Designing a minibinder against an ABC transporter

The surface this binder covers is mostly beta strand, offering backbone hydrogen bonds and hydrophobic side chains, with arginines and aspartates along one stretch. It belongs to an ABC transporter from the Terrabacteria group, and the sequence may represent a single domain.

Target sequence: MLHVIGAMDTPDAGSVIVGGSEVTALSRGQQAAYRRTIGFVFQRFHLLPALSVRDNVAAPVLPYRTPYDKFARADELLNAVGLGDRGNSLPSRLSGGEQQRVAIARALINAPGLLLADEPTGNLDSVTGAGIVGLILDLRRDREMTVLVATHDPLVAGRCDRVIRLRDGRVVERVQS

Starting binder, 77 residues: ENEVIDVDFDSSSEDREALLETLEKALEELVKDGNLAIAIEFEGDDDSSDSSRSALKELLMKIFDIFAEIFAKRRRS

Structure prediction before any mutation:
Amino acid sequence: MLHVIGAMDTPDAGSVIVGGSEVTALSRGQQAAYRRTIGFVFQRFHLLPALSVRDNVAAPVLPYRTPYDKFARADELLNAVGLGDRGNSLPSRLSGGEQQRVAIARALINAPGLLLADEPTGNLDSVTGAGIVGLILDLRRDREMTVLVATHDPLVAGRCDRVIRLRDGRVVERVQS
Amino acid sequence: ENEVIDVDFDSSSEDREALLETLEKALEELVKDGNLAIAIEFEGDDDSSDSSRSALKELLMKIFDIFAEIFAKRRRS
């Protein structure tokens, strides 16, 4: 399901962007539309292996005109995730934790107000995963975002401000039979 | 201690719309201040042939949609 929510391909996630002519007709409302963008981080990194780290970070905005220098912003975001000297590298040169940091930087290119992370540490060892959670929480504070983290790991959930626990009562009933 | 909201759902229930409406109101109140880190904690991936897991993922996607809509509304104010 989250494949439809990807920032580049989904008309619904970019509903204001999909209505580009209508947004344009509404004047500079396009700036408000860009602020409504949602960033996504997934368990699998989904980096484009033929693109540099910098190009991966800029990928969501490459097809569009932006009021900023795309690659200067990508470099700023790489600095923010601790990869400031890695922009020219290919993803194959990076560890899993470093690839996830690139994916996080990519998720921030549109300056989202809401970051949705679907099991962002599920493909990482516990120490590296703890670092990724710490990075996300720091970015939440520094960029004034709300962050949602879907996780089955109670240690990750325990680091958040609020926890929503989802339970299905029907599973318990079936096990008894 | 962080605030915890337990959401019990029945994967076979057709009353899921009432659950989602109640959940939307709770979620709006939960995030009214903004700039929060919120965990959606779910049980681990353990079971074979599990319609319960499919229902859980569907609920998770609807929760994501609810948050997206809440944030879209706030940008108009």
């Amino acid at each position: 399901m989250l494949h439809v929510i990807g920032a580049m391909d989904t008309p619904d996630a970019g509903s204001v962007i999909v209505g580009g002519s209508e947004v344009t007709a509404l004047s500079r409302g396009q700036q408000a539309a860009y602020r409504r963008t949602i960033g996504f981080v997934f368990q699998r990194f989904h980096l484009l292996p033929a693109l540099s780290v910098r190009d991966n970070v800029a990928a969501p905005v490459l097809p569009y005109r932006t009021p900023y220098d795309k690659f200067a912003r990508a470099d700023e975001l790489l600095n923010a995730v601790g990869l400031g000297d890695r922009g020219n590298s290919l993803p194959s040169r990076l560890s899993g934790g470093e690839q996830q940091r690139v994916a996080i930087a990519r998720a921030l290119i549109n300056a989202p107000g809401l970051l949705l992370a679907d099991e962002p540490t599920g493909n990482l060892d516990s120490v590296t995963g703890a670092g990724i959670v710490g990075l996300i929480l720091d970015l939440r504070r520094d960029r004034e975002m709300t962050v949602l983290v879907a996780t089955h790991d109670p240690l990750v959930a325990g680091r958040c401000d609020r926890v929503i626990r989802l339970r299905d009562g029907r599973v318990v009933e079936r096990v008894q039979s | 201690e962080n605030e915890v909201i337990d959401v019990d759902f029945d994967s076979s229930s057709e009353d899921r719309e009432a659950l989602l409406e109640t959940l939307e109101k709770a979620l709006e109140e939960l995030v009214k201040d903004g700039n929060l880190a919120i965990a959606i904690e779910f049980e681990g991936d353990d079971d074979s042939s599990d319609s319960s897991r499919s229902a859980l993922k569907e609920l998770l996607m609807k929760i994501f949609d609810i948050f997206a809509e809440i944030f879209a509304k706030r940008r108009r104010s």

The binder pairs two strands with the target's strands and rests two helices against nearby side chains. Every structure and binding effect here is computed rather than observed. Each trial mutates the reference, meaning the best binder so far.

How would binding shift if the starting binder took on leucine 30 to glutamine and alanine 39 to proline? Prediction: it would likely weaken greatly. No reliable complex emerges. Binder Ala39, in the second strand, forms backbone hydrogen bonds with target Arg162 and Ile164, and proline lacks the amide hydrogen such pairing needs. Glutamine also makes a first-helix contact with those residues polar, so either mutation could be responsible.

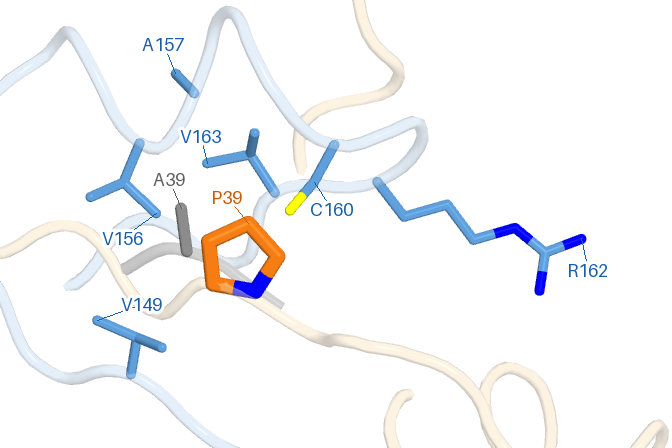
Alanine 39 to proline near target Ala157, Cys160 and Arg162, with the old side chain gray, the new one orange and target residues blue. In every panel, a dashed line is a polar contact in that particular model; the discussion ignores those that don't recur across predictions.

Would you expect valine 4 to tryptophan, isoleucine 5 to leucine and alanine 39 to tyrosine to help the binder engage? Prediction: no, they should hinder it. All three add contacts, but binder Phe42 loses its backbone hydrogen bond to target Thr151, whose backbone now bonds to the tyrosine. The ring may be disturbing strand pairing, though its effect is not isolated.

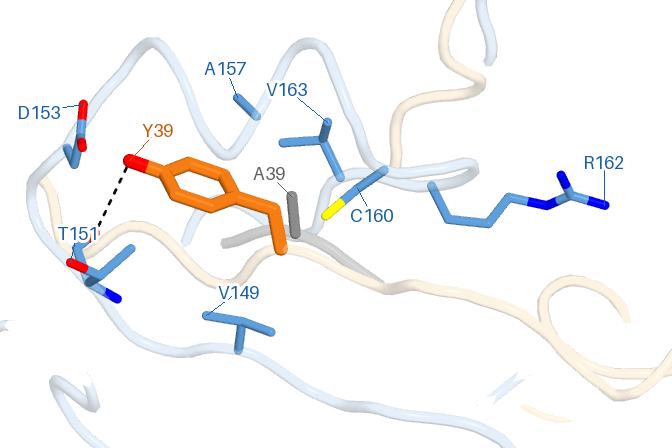
Alanine 39 to tyrosine among target Thr151, Ala157 and Val163.

Are glutamate 3 to lysine, alanine 37 to tyrosine and arginine 75 to phenylalanine harmful or helpful together? Prediction: roughly neutral, so the reference stays. The tyrosine reaches target Val133, Leu137 and Arg140, while binder position 3 loses its salt bridge to target Arg162 and position 75 leaves target Arg36. Gains and losses may cancel.

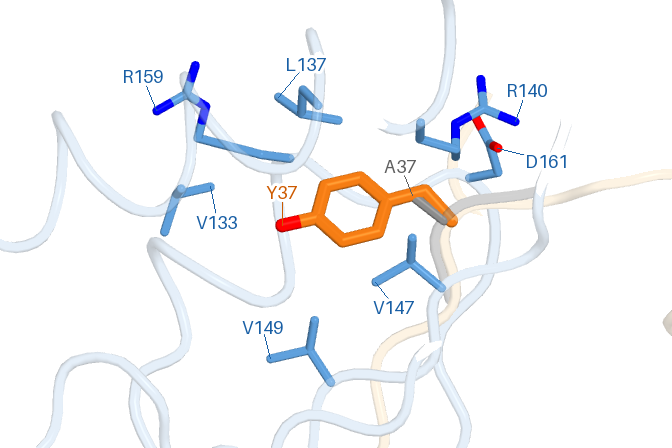
Alanine 37 to tyrosine beside target Val133, Leu137 and Arg140.

What is your call on glutamate 3 to valine with glutamate 41 to asparagine: keep, cut or indifferent? Prediction: cut; modelled binding worsens. Both glutamates give up salt bridges, to target Arg162 and Arg165 respectively. The binder also shifts, and its Val7 and Phe9 lose backbone hydrogen bonds, suggesting a loosened first strand.

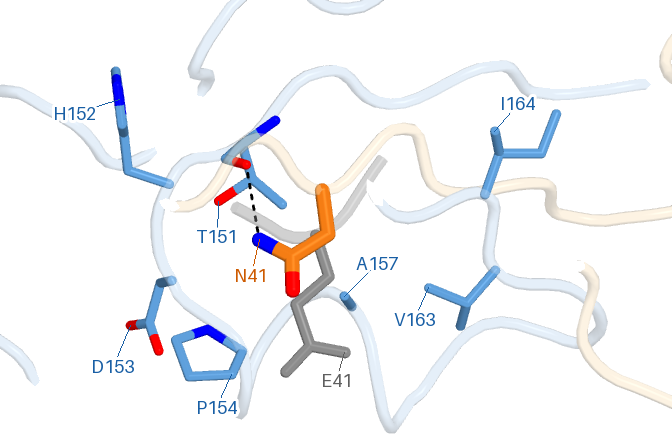
Glutamate 41 to asparagine near target Thr151 and Ala157.

Where does glutamate 41 to leucine land relative to the reference? Prediction: on par, and it is not adopted. Leucine adds contacts with target Thr151, His152 and Asp153, perhaps offsetting the lost salt bridge to target Arg165.

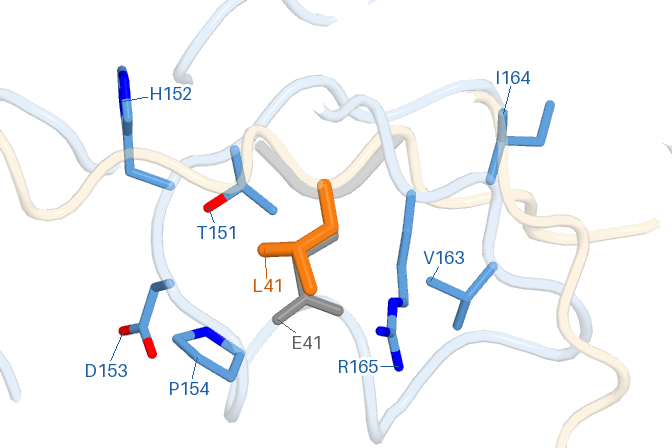
Glutamate 41 to leucine near target His152, Pro154 and Arg165, with the old binder superimposed on the new pose.

Do valine 7 to methionine, leucine 36 to serine and isoleucine 40 to glutamine leave binding intact? Prediction: no, they should impair it severely. The binder cannot be placed with confidence. In the reference, its Val7 touches target Leu166, its Leu36 meets target Asp161 and Arg162, and its Ile40 lies against target Leu148 and Leu166. Polar replacements plausibly spoil this packing, but no single culprit is established.

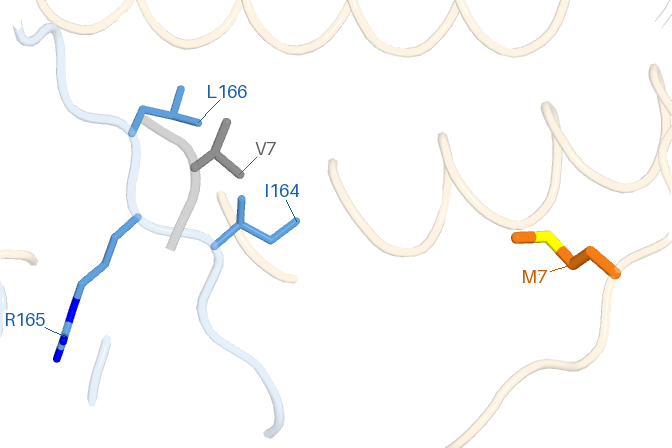
Valine 7 to methionine near target Ile164, Arg165 and Leu166, with the variant superimposed on the earlier pose.

How would binding shift with isoleucine 5 to valine and glutamate 43 to alanine? Prediction: it would probably not shift. Valine preserves the backbone bonds to target Val163 and Arg165. Alanine gains one to target Leu166, but other contacts come and go without net benefit.

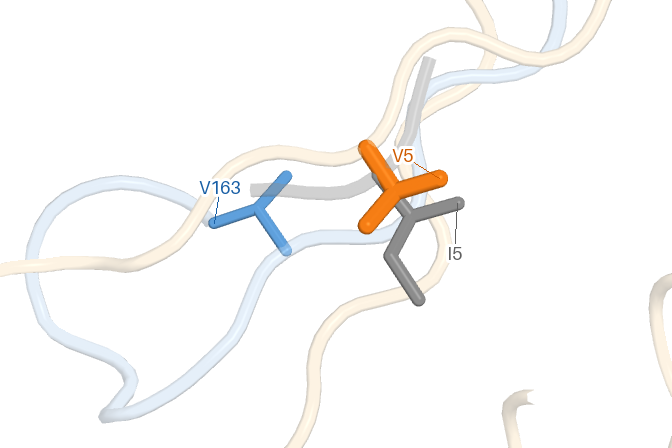
Isoleucine 5 to valine beside target Val163.

Would you expect glutamate 41 to phenylalanine to help? Prediction: no, engagement seems unaffected, and the starting design remains the reference. The ring touches the same residues that leucine does, apparently making a similar trade of salt bridge for packing.

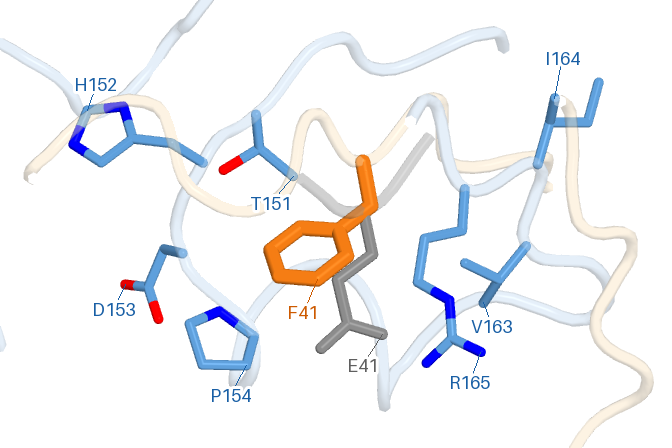
Glutamate 41 to phenylalanine near target His152, Pro154 and Arg165.

Are aspartate 6 to threonine, leucine 30 to isoleucine and alanine 72 to glutamate harmful or helpful? Prediction: helpful, and all three enter the reference. Threonine rests against target Arg165 and Arg167, replacing a salt bridge to the latter. Isoleucine keeps leucine's partners, and glutamate only grazes target Tyr34 and Thr37. These contacts do not clearly explain the gain.

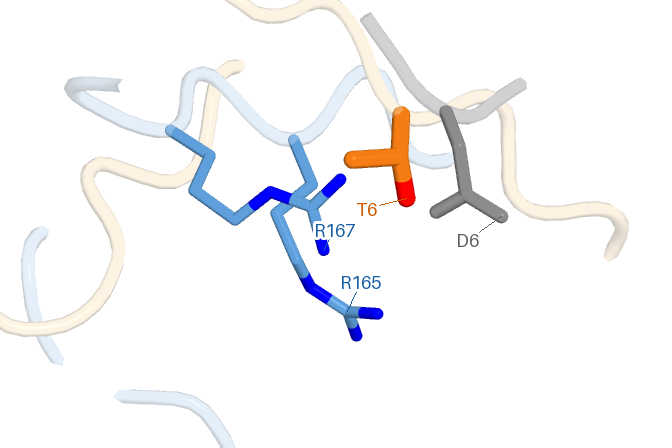
Aspartate 6 to threonine beside target Arg165 and Arg167.

Keep, cut or indifferent: phenylalanine 64 to valine? Prediction: cut; computed binding worsens. From the binder's second helix, phenylalanine reaches target Ile5, Leu116, Asp118 and Leu148. Valine retains only Leu116, probably being too short to cover this largely hydrophobic patch.

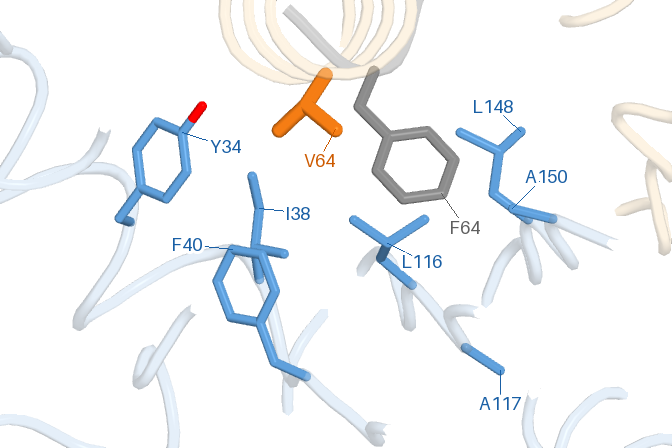
Phenylalanine 64 to valine near target Leu116 and Leu148.

Where does glutamate 41 to leucine land against the present reference? Prediction: above it, so it is carried forward. Leucine again exchanges the salt bridge for packing along target Thr151 through Pro154, and now also touches target Val163. Since the same mutation is neutral in the starting design, its value seems to depend on the rest of the binder.

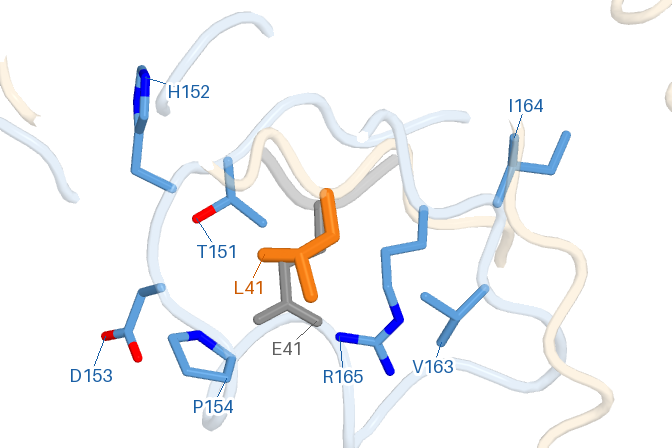
Glutamate 41 to leucine among target Thr151, Pro154 and Val163.

Do glutamate 3 to isoleucine and leucine 41 to valine leave binding intact? Prediction: no, a large loss is expected. Valine keeps its backbone bonds but loses all of leucine's packing, and isoleucine cannot form the salt bridge to target Arg162. That bridge also disappears in the neutral trial containing lysine, which points toward the valine without proving it.

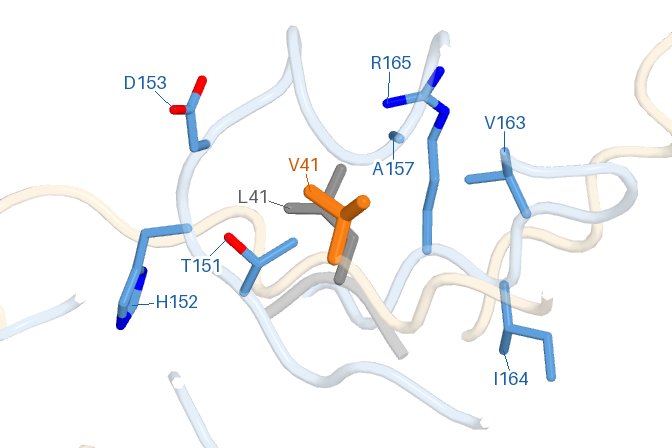
Leucine 41 to valine near target Thr151, Ala157 and Val163.

How would binding shift with isoleucine 5 to leucine and aspartate 45 to proline? Prediction: it would probably hold steady, so neither is kept. Binder position 5 again preserves its backbone pairing. Proline, in a loop, adds contacts with target Asp168 and Val171 to no evident advantage.

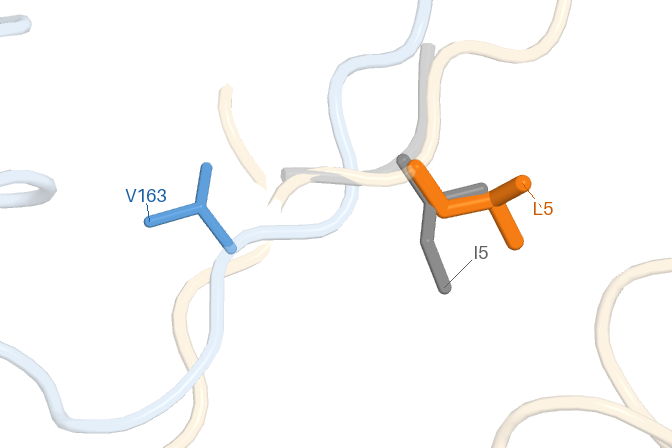
Isoleucine 5 to leucine beside target Val163.

Would you expect serine 52 to glutamate to help? Prediction: no, engagement looks unchanged, and the reference stands. This second-helix serine only brushes target Arg170, and glutamate finds no lasting partner. A nearby opposite charge does not guarantee a salt bridge.

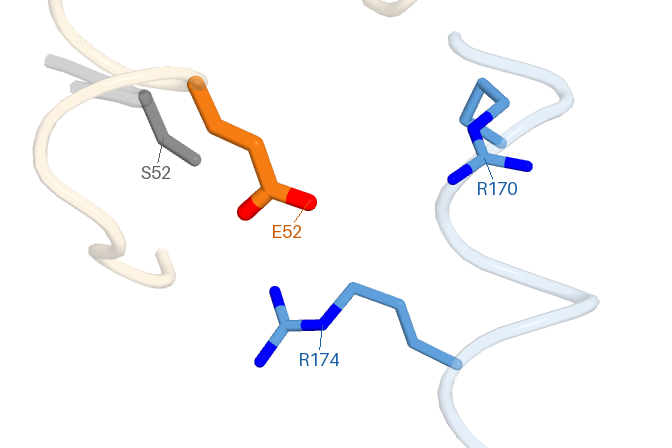
Serine 52 to glutamate near target Arg170 and Arg174.

Are phenylalanine 9 to tryptophan and leucine 56 to glutamate harmful or helpful? Prediction: helpful, and both are kept. Tryptophan preserves the first strand's contacts with target Leu166 through Gly169. Glutamate, on the second helix, hydrogen bonds to target His152, which leucine hardly reaches. The larger ring, the new bond or both could account for the gain.

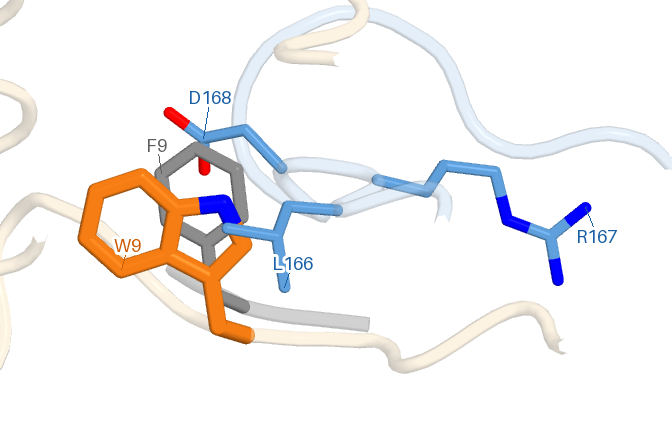
Phenylalanine 9 to tryptophan against target Leu166, Arg167 and Asp168.

The best design overall carries Thr6, Trp9, Ile30, Leu41, Glu56 and Glu72, and is predicted to bind far better than the start.

Final sequence: ENEVITVDWDSSSEDREALLETLEKALEEIVKDGNLAIAILFEGDDDSSDSSRSAEKELLMKIFDIFAEIFEKRRRS

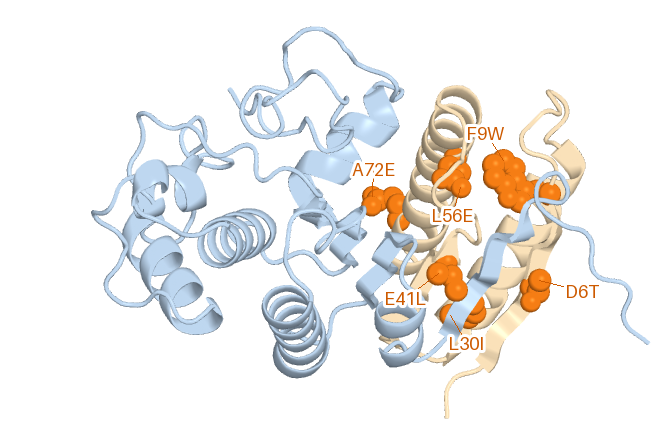
The final complex, with the target pale blue, the binder pale orange and side chains that differ from the start as orange spheres.

The predictions favor a binder anchored by backbone pairing: positions 3, 5, 7 and 9 follow target Asp161 through Gly169, while positions 36 to 42 pair with target strands on both sides. Around this framework they favor hydrophobic side chains at binder positions 30, 36 and 40, a small alanine at 39, and phenylalanine at 64 over target Leu116 and Leu148. Leucine suits position 41 once binder Thr6, Ile30 and Glu72 are present. Those three are supported only as a group, as are binder Trp9 and Glu56.

The predictions argue against shrinking binder position 64 to valine. With less certainty, because the mutations come in combinations, they also discourage proline or tyrosine at 39, valine or asparagine at 41, valine or isoleucine at 3, and polar residues at 30, 36 and 40.